Client: My target is a ketopantoate reductase family protein from Sodalis: MPSITTALWEKWILLSSLGGITCLMRGTIGQVAAAPGGEAFAHALIEEVASVAEAGGYRRRDEVIAETTSLLTQ

The starting nanobody is: EVKLVESGGGLVQPGGSLRLSCAASGSIDDFIAMGWYRQTPGKQRDLVADILRYGSTFYGDSVKGRFTISRDNTKNTVYLQMNSLKPEDTAVYYCYGVTRDGNHYWGQGTQVTVSS

This is the structural model for those sequences.
């Protein structure tokens, strides 16, 4: 039962994290996850993006953050 | 320059436990993630566990439920408690950190051998 605002934040977290990971690591998600240190970097970037959303009023749902993390480290 | 130094590796029997330590020469507050990778001969380093600046933790599937990562900011140290060790956990374990500037730091590695 998330609000429309919550759903928009969660989409923004996914898209911003995807863009940041692929752009900064210069590769596909699979190439980033396979590189030494890439998965840990992706974990940290997703957390930074989620923290920005929380500063904007988003209350994180842990299962959604975990799902985003799983998707972006494959 | 930040330097990471691992300790605590060794030989242990299946089912045993070890605790790895990683001491940083600088403040671990500069790292957005710290953790442990491991490598067996002929394979790439695999993420074992990491802990983020705000305390969130992640574990590789093969170690989830058996390993626990933690940190002590007062000692600039990250720990990996390894329980219920199996022969497949045999590897060189590397401490790892990444800063907000995107700089990656690796320790020299410590051998963990799980064998009868």
């Amino acid at each position: 039962m998330p609000s429309i605002t919550t759903a928009l934040w969660e989409k923004w977290i996914l898209l911003s994290s995807l863009g940041g990971i692929t752009c900064l690591m210069r590769g596909t998600i699979g190439q980033v996850a396979a590189a030494p240190g890439g998965e840990a970097f992706a974990h940290a970037l997703i957390e930074e993006v989620a923290s920005v959303a929380e500063a904007g009023g988003y209350r994180r749902r842990d299962e959604v953050i975990a799902e985003t993390t799983s998707l972006l480290t494959q | 320059e930040v330097k990471l130094v691992e300790s605590g590796g060794g030989l242990v029997q299946p089912g045993g436990s070890l605790r790895l330590s990683c001491a940083a020469s600088g403040s671990i507050d500069d790292f957005i993630a710290m953790g442990w990778y491991r490598q067996t001969p002929g394979k790439q380093r695999d993420l074992v566990a990491d802990i983020l600046r705000y305390g969130s933790t992640f574990y590789g599937d093969s170690v989830k439920g058996r390993f626990t990562i933690s940190r002590d900011n007062t000692k600039n140290t990250v720990y990996l408690q390894m329980n219920s060790l199996k022969p497949e956990d045999t590897a060189v374990y590397y401490c790892y950190g990444v800063t907000r500037d995107g700089n990656h730091y690796w320790g020299q590695g410590t051998q963990v051998t799980v064998s009868s």

How does it sit?

Consultant: The structures and binding effects are computed rather than measured, so they may be mistaken. Numbering is sequential along each chain, without an antibody scheme.

The binder's Tyr37, Tyr96 and Trp106 gather around the target's Pro36–Gly37 loop, both tyrosines hydrogen-bonding to its backbone. Along the adjoining helix, binder Leu47 meets target Glu39, binder Ile32 and Leu52 cover target Ala44, and binder Asp50 and Phe58 contact target His43.

Client: Any binding penalty from Tyr96Trp in CDR3?

Consultant: Yes, a predicted penalty. Tyr96 hydrogen-bonds to the backbone of target Gly37 and rests against Gly37 and Ala40. Tryptophan is bulkier and lacks the hydroxyl, but this variant has no reliable pose, so the cause is uncertain. The starting design remains the incumbent, our best so far.

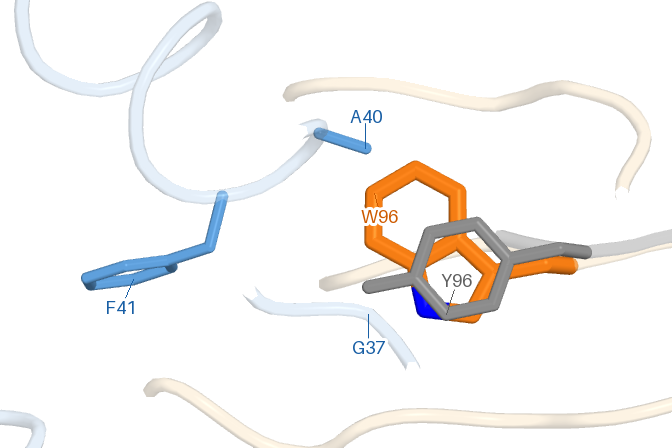
Tyr96Trp beside target Gly37, Ala40 and Phe41, with the old side chain gray, the new orange and target residues blue. Throughout, dashed lines are the polar contacts of just the one model drawn; the description keeps to bonds found in a majority of the models.

Client: Does Asp50Gln with Tyr96Phe improve on the incumbent?

Consultant: No, predicted binding declines, and neither is kept. Asp50 in CDR2 hydrogen-bonds to target His43. Glutamine removes its charge, while phenylalanine removes Tyr96's hydroxyl. Either could matter, but no dependable pose emerges.

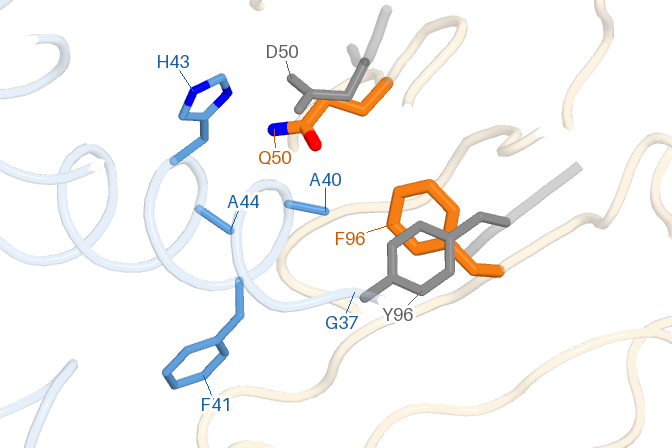
Asp50Gln and Tyr96Phe near target Gly37, Ala40 and His43.

Client: My colleague thinks Gly102Ala weakens binding. Is that true?

Consultant: No, it is predicted to bind more strongly. This CDR3 glycine has no lasting contact, whereas alanine nestles against target Leu24 and Phe41, probably burying its methyl group on that hydrophobic patch. Binder His104 also gains contact with target Gly37. Ala102 is carried forward.

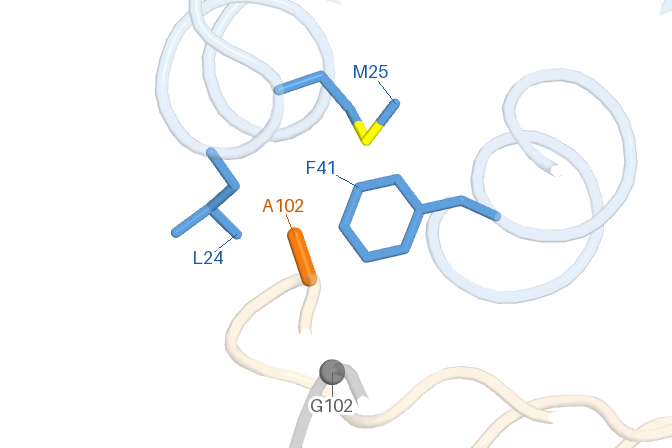
Gly102Ala beside target Leu24, Met25 and Phe41.

Client: Does Asp101Tyr, next door, sacrifice binding strength?

Consultant: No, modelled strength is preserved. Neither residue holds steadily onto the target. A salt bridge appears between binder Arg53 and target Glu48, but without an overall gain, so the incumbent stays.

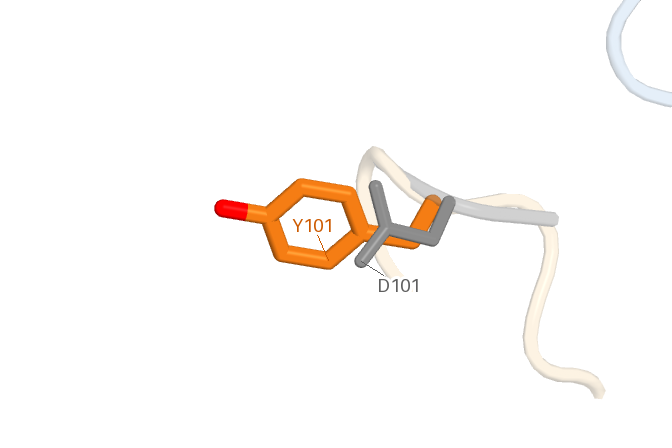
Asp101Tyr, with no target residue close enough to draw.

Client: Any penalty from Phe58His with His104Gln?

Consultant: None; it's a predicted bonus, and both are kept. In CDR2, His58 lies against target His43 as phenylalanine does. In CDR3, His104 presses on target Met25 and Gly37, while glutamine only grazes those and Pro36. These contacts don't explain the gain, and neither replacement can take sole credit.

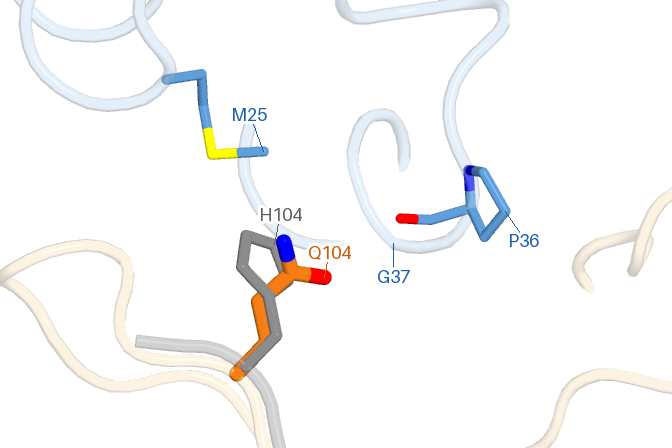
His104Gln beside target Met25, Pro36 and Gly37.

Client: Compared with the incumbent, does Tyr54Thr improve binding?

Consultant: Yes, computed binding improves. The CDR2 tyrosine merely brushes target Glu47, Glu48 and Ser51. Threonine sits against Glu47 and hydrogen-bonds to it, so the shorter side chain seems to place its hydroxyl better on this acidic stretch of helix. Thr54 joins the incumbent.

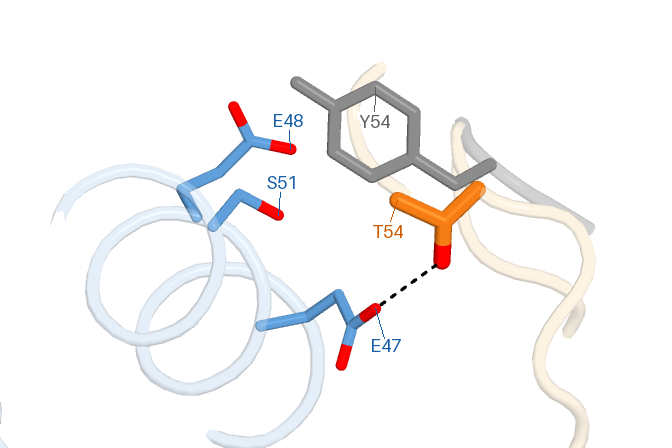
Tyr54Thr beside target Glu47, Glu48 and Ser51.

Client: Is Phe31Leu with Asp101Tyr a weaker binder, as my colleague suspects?

Consultant: No, it is modelled as stronger, and both carry forward. Position 31 in CDR1 has no stable contact either way, and position 101 only skims target Leu24 before and after. Binder Arg100 even loses a salt bridge to target Glu48, so the gain is unexplained. Asp101Tyr alone is neutral in an earlier design, which doesn't establish its role here.

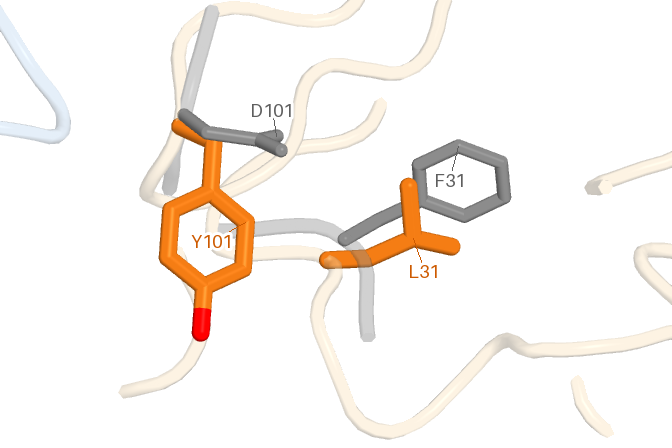
Phe31Leu and Asp101Tyr, with no target residue near enough to show.

Client: Does Arg53His with Ser56His, both in CDR2, sacrifice strength?

Consultant: Yes, the predicted loss is large, so the incumbent stands. His53 still touches target Glu48, but a hydrogen bond replaces arginine's salt bridge. His56 leans on target Glu47, which serine hardly reaches. Binder Ile32 also loses target Glu48, and binder Tyr37 loses target Ala40. Mostly neutral histidine plausibly suits glutamate less than arginine does, though this step doesn't separate the replacements.

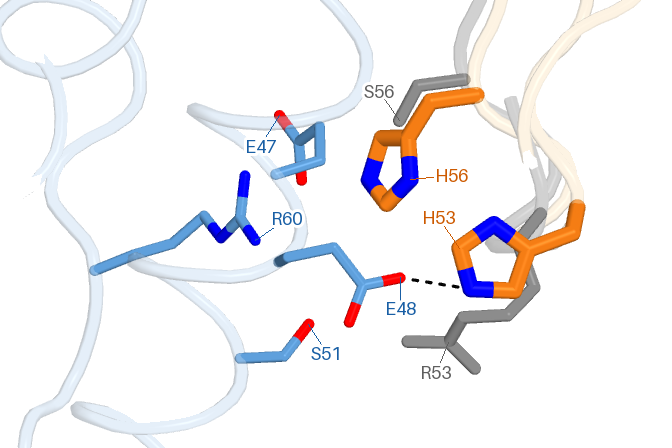
Arg53His and Ser56His near target Glu47, Glu48, Ser51 and Arg60.

Client: Any penalty from Tyr96Trp with Asn103Thr?

Consultant: None predicted, and no bonus either, so neither is adopted. Trp96 gives up the hydrogen bond to target Gly37 but adds contact with target Phe41. Binder Gln104 gains a backbone hydrogen bond to target Pro36, while binder Tyr37 loses one to target Ala40. These trades may cancel. CDR3 position 103 has no regular partner either way.

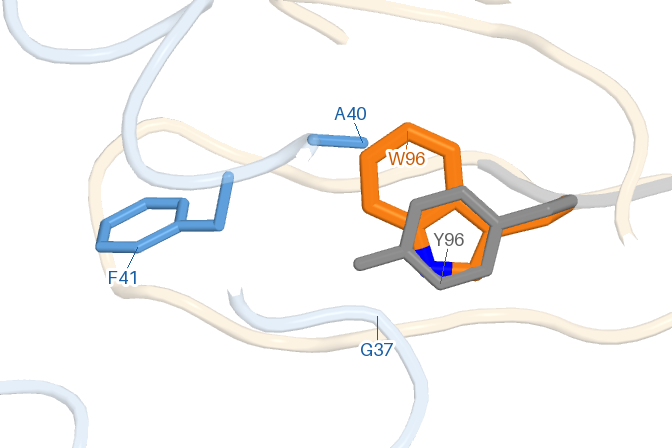
Tyr96Trp beside target Gly37, Ala40 and Phe41.

Client: Does Asp30Ser with Tyr96Trp bind better than the incumbent?

Consultant: No, predicted binding is on a par. Neither residue at CDR1 position 30 engages the target steadily. Trp96 makes the same trade, reaching target Phe41 while binder Ile32 loses it. The incumbent is unchanged.

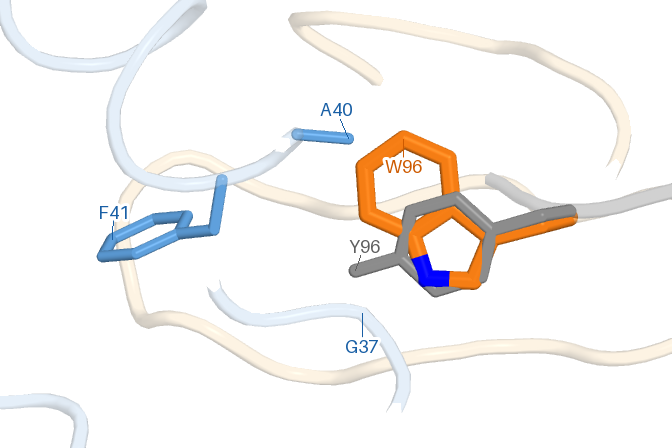
Tyr96Trp near target Gly37, Ala40 and Phe41.

Client: My colleague expects poorer binding from Thr57Ile with Tyr96Trp. Your opinion?

Consultant: Computed binding is comparable, so neither is kept. CDR2 position 57 finds no consistent partner, even as hydrophobic isoleucine. Trp96 again swaps its hydrogen bond for wider packing, and binder Leu47 reaches target Ala40.

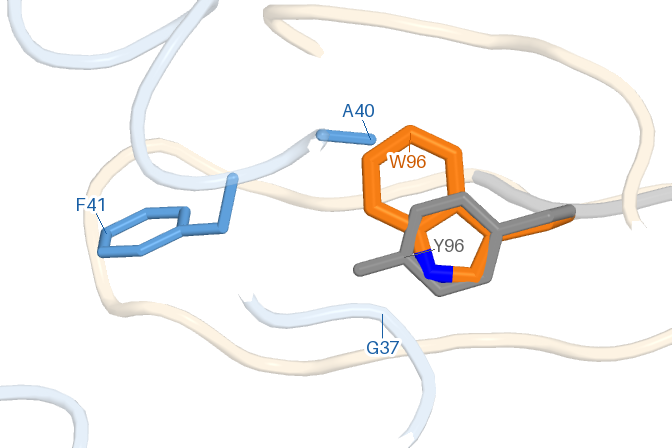
Tyr96Trp with target Gly37, Ala40 and Phe41.

Client: Does Asp29Ser with Tyr96Trp sacrifice strength?

Consultant: No, expected strength is preserved. CDR1 position 29 lacks lasting contacts in either form, and Trp96 covers target Gly37, Ala40 and Phe41 without tyrosine's hydrogen bond. Nothing carries forward from this step.

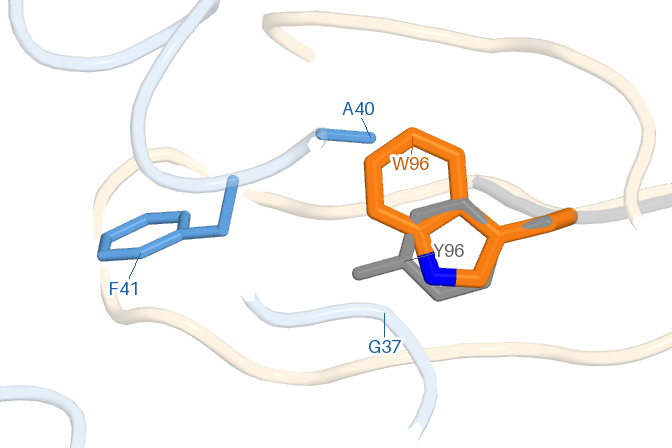
Tyr96Trp alongside target Gly37, Ala40 and Phe41.

Client: Any penalty from Ile32Glu in CDR1?

Consultant: Yes, a large predicted penalty, and it is discarded. Isoleucine fits against target Phe41, Ala44 and Glu48. Glutamate loses that packing and puts a negative charge near Glu48, whose salt bridge with binder Arg53 disappears. Repulsion and lost hydrophobic contact probably both contribute.

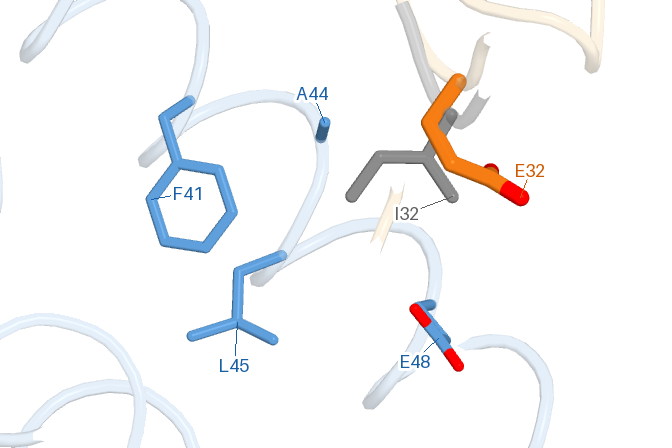
Ile32Glu beside target Phe41, Ala44, Leu45 and Glu48.

Client: Could you tell me whether Arg53Tyr with Thr99Leu improves on the incumbent?

Consultant: No, modelled binding declines sharply, so both are dropped. Tyr53 touches target Glu47 and hydrogen-bonds to Glu48 and Ser51, but cannot form a salt bridge. Leu99 in CDR3 loses threonine's light touch on target Phe41. Binder Arg100 picks up a bridge to Glu48, yet binder Ile32 loses target Phe41 and Glu48, and binder Ala102 loses target Leu24. The new polar contacts apparently cannot compensate.

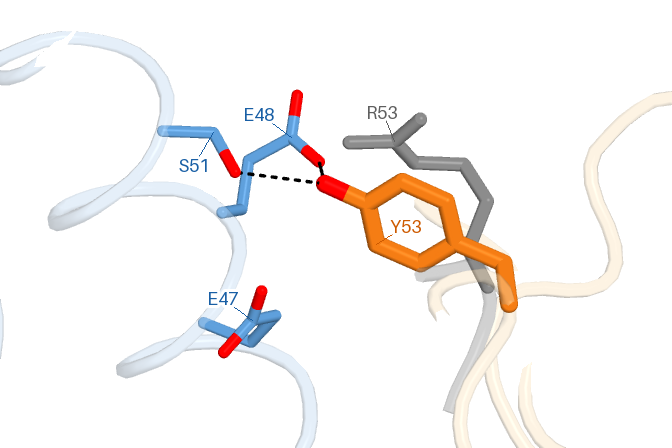
Arg53Tyr beside target Glu47, Glu48 and Ser51.

Client: Does Ile32Met with Thr99Asp bind more poorly, as my colleague thinks?

Consultant: Yes, far more poorly in the prediction, and the incumbent stays. Methionine retains isoleucine's partners, target Phe41, Ala44 and Glu48, while Asp99 loses only a glancing contact with Phe41. That hardly explains the drop. Methionine's flexibility or an added negative charge near a hydrophobic and acidic surface could be responsible.

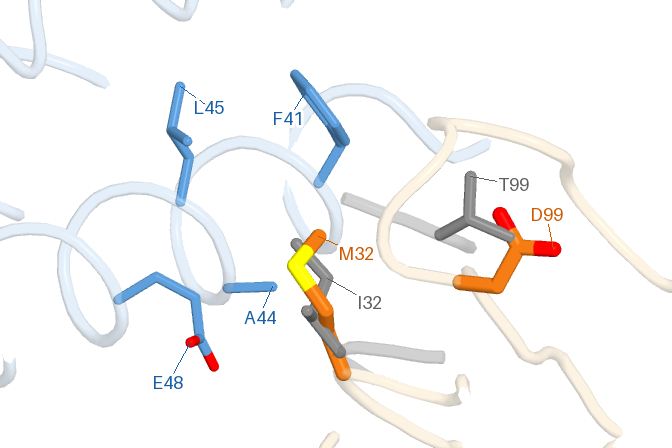
Ile32Met and Thr99Asp near target Phe41, Ala44, Leu45 and Glu48.

Client: Does Tyr96Trp alone sacrifice strength in this incumbent?

Consultant: No, predicted strength is preserved, though without a gain, so Tyr96 stays. The hydrogen bond to target Gly37 goes, but Trp96 reaches target Phe41, binder Leu47 reaches target Ala40, and binder Gln104 bonds to the backbone of target Pro36. Since this replacement hurts the starting design, tolerance seems to depend on the other changes made since.

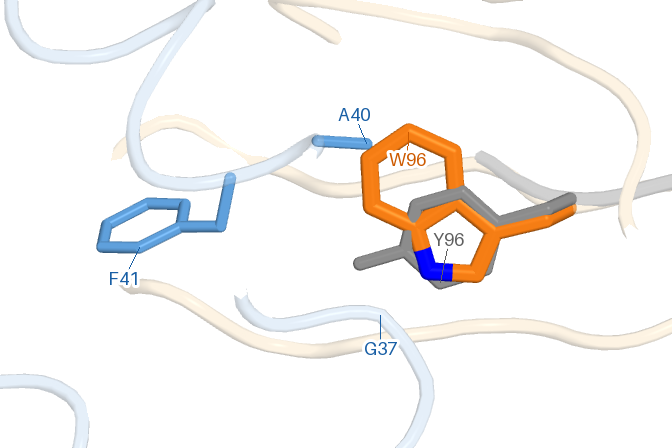
Tyr96Trp next to target Gly37, Ala40 and Phe41.

Client: Any penalty from Asp29Ser alone?

Consultant: None predicted, nor any bonus. Neither side chain has a steady hold on the target, and the incumbent keeps Asp29.

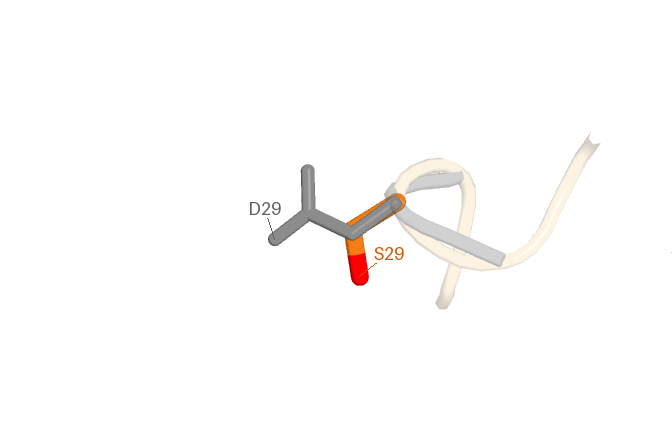
Asp29Ser, with no target residue close enough to draw.

Client: Which design comes out best?

Consultant: The one carrying Phe31Leu, Tyr54Thr, Phe58His, Asp101Tyr, Gly102Ala and His104Gln. It has a confidently modelled interface and is predicted to bind far better than the start: EVKLVESGGGLVQPGGSLRLSCAASGSIDDLIAMGWYRQTPGKQRDLVADILRTGSTHYGDSVKGRFTISRDNTKNTVYLQMNSLKPEDTAVYYCYGVTRYANQYWGQGTQVTVSS

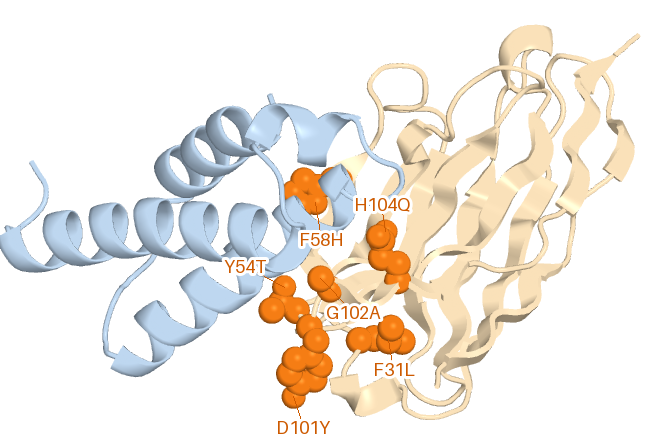
The whole final complex, with the target pale blue, the binder pale orange and side chains that differ from the start as orange spheres.

Client: What does this target want from a binder?

Consultant: The predictions favor hydrophobic cover for target Phe41, supplied by binder Ile32, Val98 and a small Ala102, which also reaches target Leu24. On the acidic stretch of helix, they favor positive Arg53 opposite target Glu48 and a short hydrogen-bonding Thr54 opposite target Glu47.

The binder's aromatic Tyr37, Tyr96 and Trp106 hold the target's loop around Gly37, with tryptophan tolerated at 96 in the improved design. Binder Leu47 rests on target Glu39, while binder Asp50, Leu52 and His58 surround target His43.

The predictions argue against a negative charge at binder position 32. They also counsel caution about removing Arg53's charge or replacing Thr99 or Asp50, although that evidence comes only from paired replacements. The changes tried at binder positions 29, 30, 57 and 103 offer no predicted advantage.